An antibody Fv against a polyketide cyclase/dehydrase

The target is a polyketide cyclase/dehydrase, or one domain of it: MATVTLSESRAVPIPVEEAFDRVLAHPLPSVFRRRRLAIPPIRDVRHQDGEWGSVGQTRTIVLADGGTMRETLTSNDRPHAFGYTISEVRGPMKPLVASADGRWTFEPAGTGTRITWTWVLTPTAAGRVAMPAFGAMWRGYARQALEEVEAILLGD

The starting Fv has these VH and VL chains: VH: QVHLVQSGAEVKEPGSSVTVSCKASGGTSSNPLISWVRQAPGQGLEWMGGIILTSGTATSAQRFQGRVTFTADESTTTVYMDLSSLRSDDTAVYYCARVAVILIGGVIVGFGGAMYSWGQGTLVTVSS VL: EIVMTQSPATLSLSSGERATLSCRASRSIDKYLAWYQQKPGQAPRLLIYDTSNLRTGFSARFAGSGSGTEFTLTISSLQSEDSAIYYCQQLDPKYPTTFGQGTKVEIK

The site joins a strand and loop running from target R10 to P15, a loop around G110 and T111, and a helix bearing E150 and L154, followed by the terminal D156. At the start, VL Y49 lies along the strand, VL CDR-L2 reaches from T111 to D156, and VH Y116 rests on a nonpolar patch. Binder residues are marked VH or VL, and numbering is sequential along each chain. Structures and effects alike come from computed predictions of the interface, not from measurement.

The first step combines VH I52A and VH Y116V, and the predicted effect is strongly negative. VH I52, in CDR-H2, has no lasting target contact, whereas VH Y116, in CDR-H3, lies against target P13, I14 and L154. The variant cannot be placed reliably on the target. Valine may be too short to cover that patch, though the two mutations are not separated.

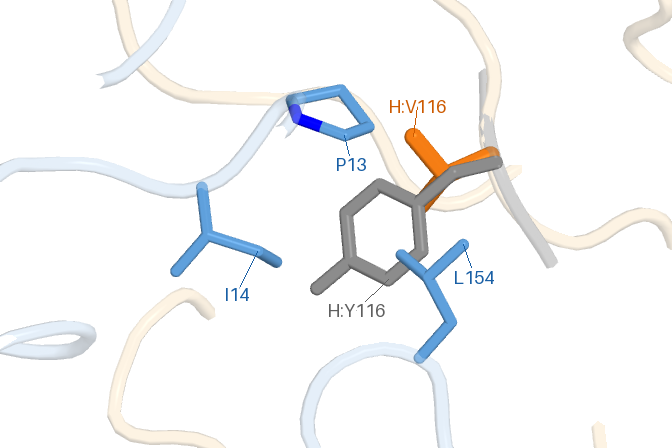
VH Y116V beside target P13, I14 and L154, with the old side chain gray, the new one orange and the target residues blue. Throughout, dashed lines are the polar contacts of just the one model drawn; the text goes by what most predictions agree on, which may be fewer bonds.

VL R55P, in CDR-L2, has a large negative predicted effect. The arginine leans on target L154 and forms a salt bridge with D156, a setting suited to its aliphatic stem and charged tip. Proline offers neither reach nor charge, which may explain why no dependable pose emerges.

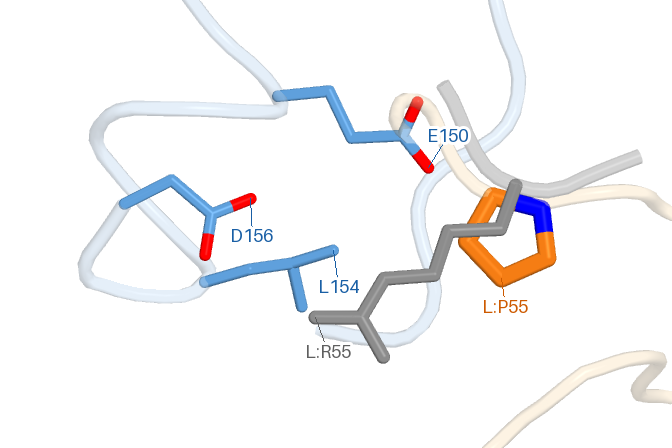
VL R55P with target E150, L154 and D156.

For VL D50Q, in the same loop, the predicted effect is negative. Aspartate fits against target G110 and T111, hydrogen bonding to both the backbone and side chain of T111. Glutamine only grazes A109 through T111, and VL Y32 loses its contact with T111. The longer, neutral side chain seems a poorer fit to this loop.

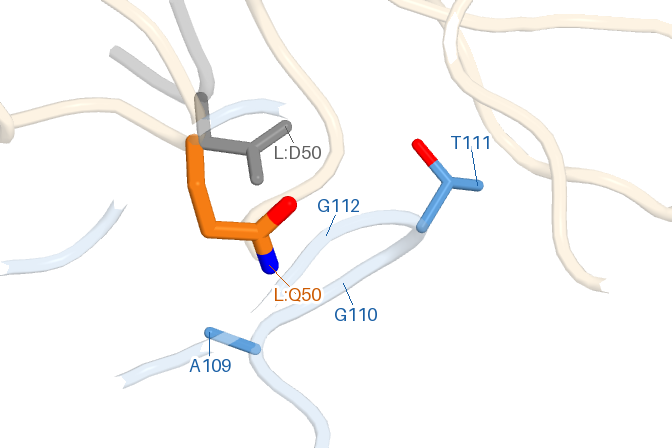
VL D50Q beside target A109, G110 and T111.

The next step, VL R55H, is strongly negative in its predicted effect. The complex becomes uncertain. Histidine is shorter than arginine and mostly uncharged, so it probably cannot both cover target L154 and pair with D156.

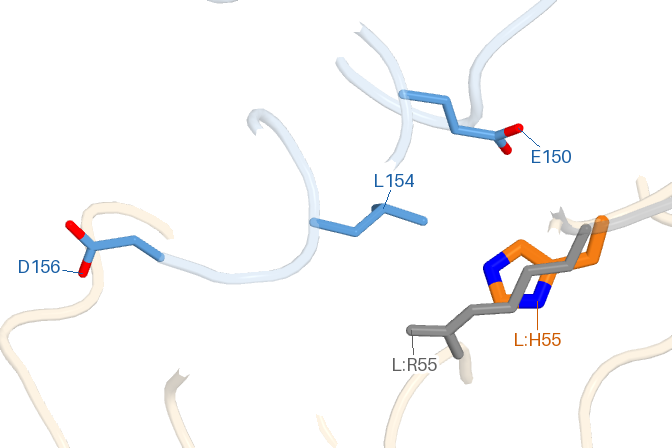
VL R55H with target E150, L154 and D156.

Together, VL N53Y and VL R55S give a strongly negative predicted effect. VL N53, in CDR-L2, only brushes target A11, and the variant has no trustworthy pose in which to judge the tyrosine. Loss of the arginine's salt bridge is a likely cause, although the tyrosine may contribute.

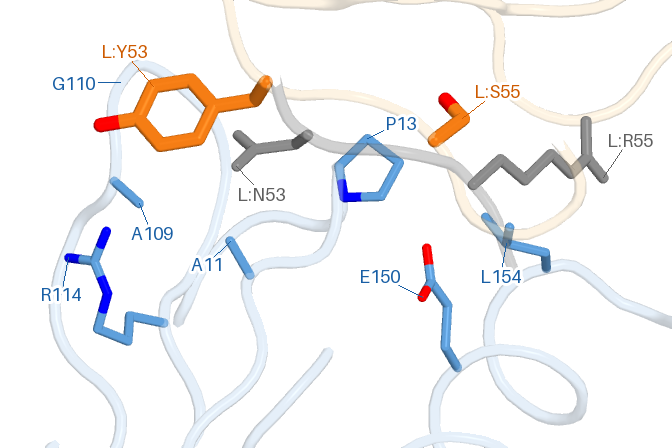
VL N53Y and VL R55S with target residues including A11, P13, E150 and L154.

With VL L54V, also in CDR-L2, the predicted effect is positive, and the mutation enters the working design. Leucine and valine both hydrogen bond to target R10 through their backbone, so the contacts do not explain the gain. The branched valine might help shape the loop.

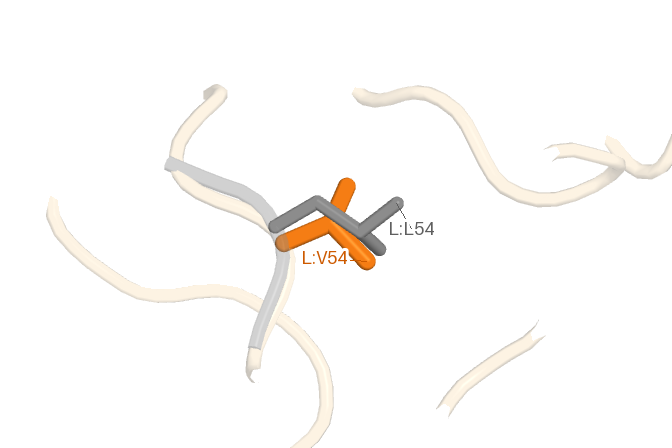
VL L54V, with no target residue near enough to draw.

VH Y116Q follows, with a strongly negative predicted effect. In the working design the tyrosine covers target I14 and L154, while with glutamine the Fv has no convincing placement. A flexible polar amide is presumably a poor partner for these hydrocarbon side chains.

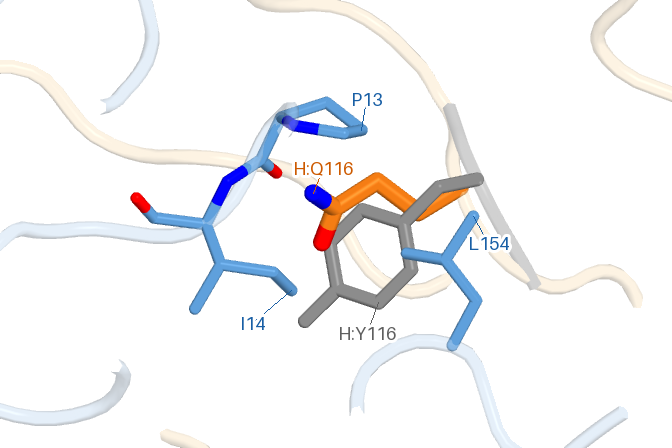
VH Y116Q, laid onto the earlier design's pose, with target P13, I14 and L154.

The predicted effect of VH N31K, in CDR-H1, is about neutral. Asparagine skims target E18, and lysine finds no steady partner despite that residue's opposite charge. Elsewhere, VH Q1 gains contact with target D156. The mutation is not kept.

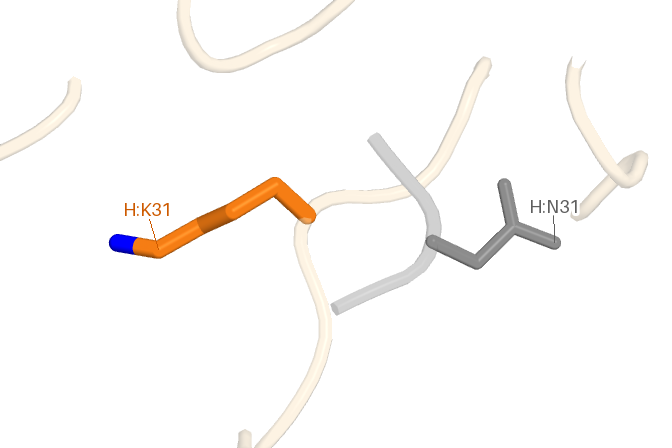
VH N31K, with the old binder laid onto the new pose and no target residue near enough to draw.

The framework mutation VL Y49H has a positive predicted effect and joins the working design. Like tyrosine, histidine lies against target A11, V12 and P13. It keeps the hydrogen bond to the A11 backbone but loses the one to V12. Meanwhile, VH Q1 meets target D156 and VL T56 meets target E147. The smaller ring may let the Fv settle more favorably across the site.

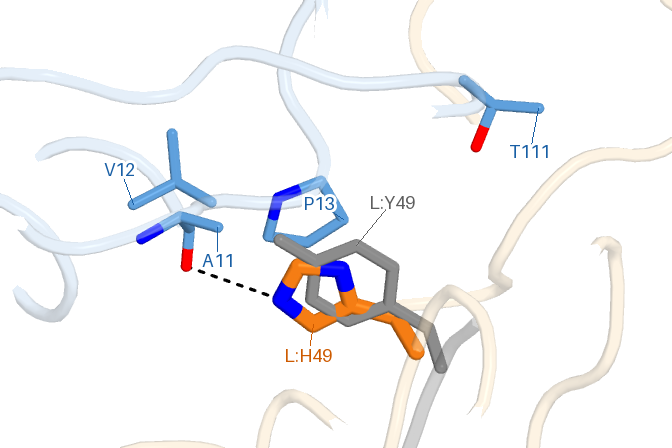
VL Y49H with target A11, V12, P13 and T111.

For VL R55G, the predicted effect is strongly negative. Glycine removes the side chain that joins target L154 and D156, and no reliable pose remains. As with the other replacements here, the missing length and charge are the simplest explanation.

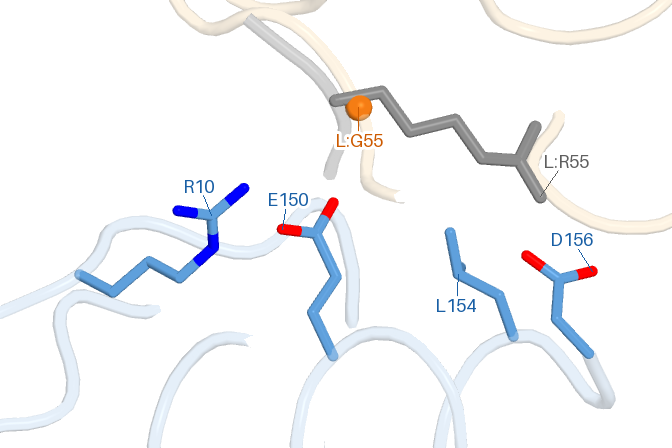
VL R55G with target R10, E150, L154 and D156.

Pairing VH Y116F with the reversion VL H49Y produces a large negative predicted effect. Beforehand, VH Y116 touches target I14 and L154, and VL H49 touches target A11 through P13. Afterward the arrangement is uncertain. The variant differs only by VH Y116F from the earlier working design made by VL L54V, which has a defined pose. This suggests that the tyrosine hydroxyl matters, although it shows no hydrogen bond to the target.

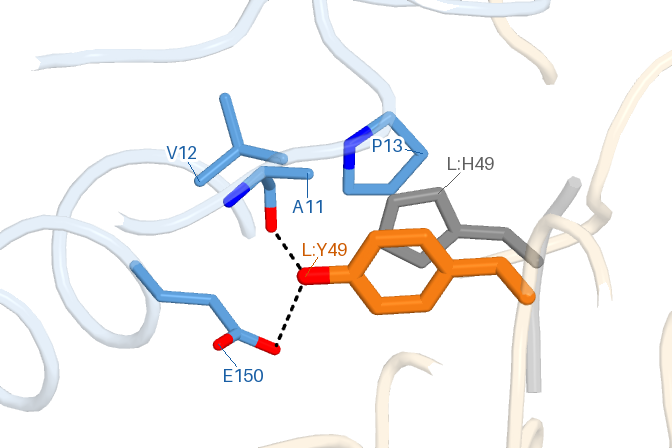
VL H49Y with target A11, V12, P13 and E150.

VH Y116L alone has a negative predicted effect. Leucine keeps contact with target L154 but exchanges I14 for P13, and VH R98 gains a hydrogen bond to the target L154 backbone. An aliphatic side chain can apparently occupy this patch without fully replacing tyrosine.

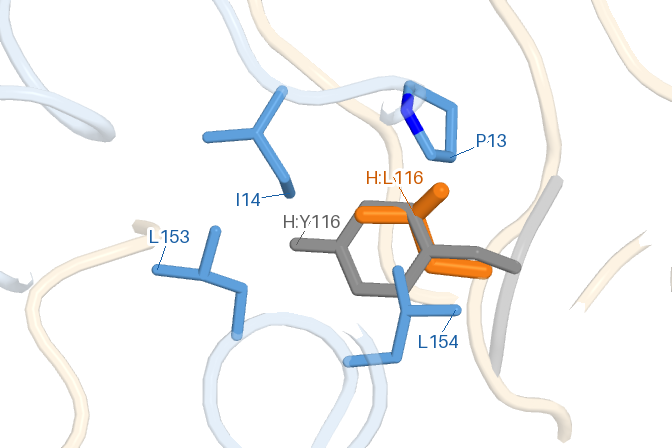
VH Y116L with target P13, I14, L153 and L154.

When VH Y116F is combined with VL V54W, the predicted effect is strongly negative. Phenylalanine still rests on target I14 and L154, and tryptophan retains the backbone hydrogen bond to target R10, while VL T56 loses contact with target A151. So small a change hardly explains the result. The missing hydroxyl, the bulky indole or both could be responsible.

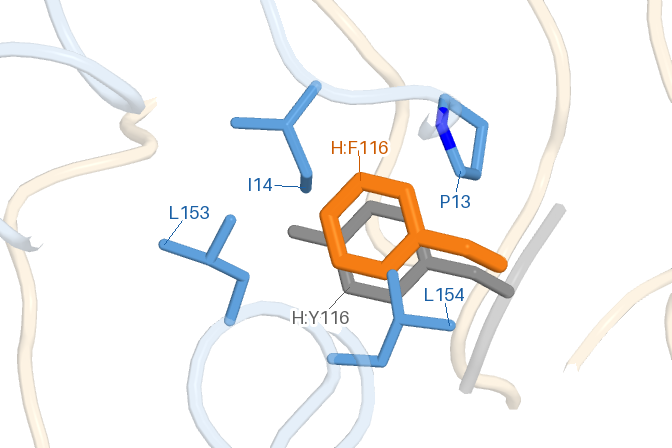
VH Y116F with target P13, I14, L153 and L154.

VH A100S, in CDR-H3, is essentially neutral in its predicted effect and is not carried forward. Alanine nestles against target I14 and P15, whereas the more polar serine only brushes P13 and T111, and VH Q1 parts from target D156. These lost contacts seem to count for little.

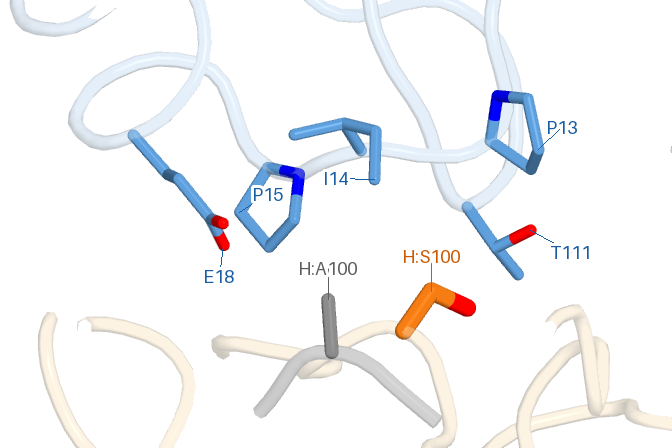
VH A100S with target P13, I14, P15 and T111.

VH L103R and VH G110P, both in CDR-H3, together have a positive predicted effect and are kept. Neither position holds a steady target contact before or after, so the contacts leave the gain unexplained. Proline may stiffen the loop, and arginine may suit an exposed position better than leucine, but neither can be credited separately.

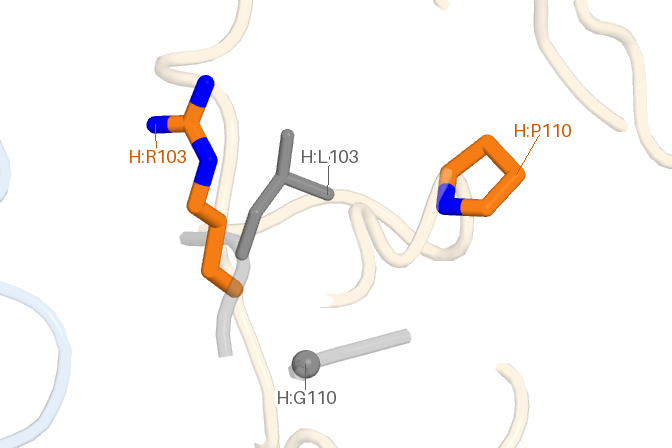
VH L103R and VH G110P, with no target residue near enough to draw.

The best design overall carries VL L54V, VL Y49H, VH L103R and VH G110P. Their combined predicted effect relative to the start is strongly positive, and the interface is modelled with confidence.

Its sequences are: VH: QVHLVQSGAEVKEPGSSVTVSCKASGGTSSNPLISWVRQAPGQGLEWMGGIILTSGTATSAQRFQGRVTFTADESTTTVYMDLSSLRSDDTAVYYCARVAVIRIGGVIVPFGGAMYSWGQGTLVTVSS VL: EIVMTQSPATLSLSSGERATLSCRASRSIDKYLAWYQQKPGQAPRLLIHDTSNVRTGFSARFAGSGSGTEFTLTISSLQSEDSAIYYCQQLDPKYPTTFGQGTKVEIK

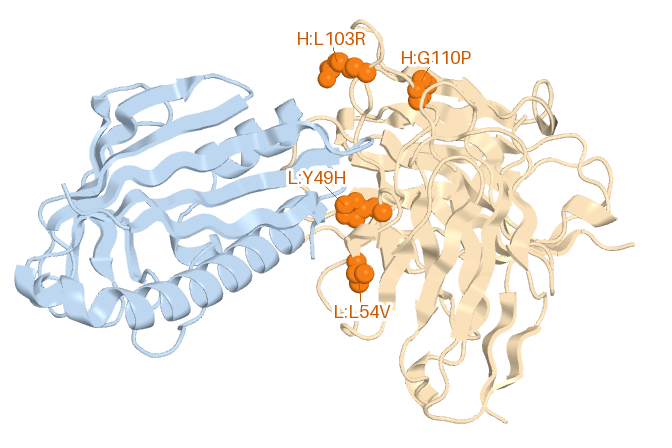
The whole final complex, with the target pale blue, the binder pale orange and the side chains that differ from the start as orange spheres.

The predictions favor a binder anchored by arginine at VL 55, spanning target L154 and D156, and tyrosine at VH 116, covering target I14 and L154. They prefer aspartate to glutamine at VL 50, where a short hydrogen bond acceptor meets the target loop at G110 and T111, and histidine to tyrosine at VL 49, along target A11 to P13. They also favor a compact valine at VL 54 and the pair VH R103 and VH P110, whose side chains appear to act indirectly. VH 31 and VH 100 tolerate the polar replacements tried. What the predictions most consistently disfavor is a shorter, uncharged residue at VL 55 or giving up the tyrosine at VH 116, even for another nonpolar or aromatic side chain.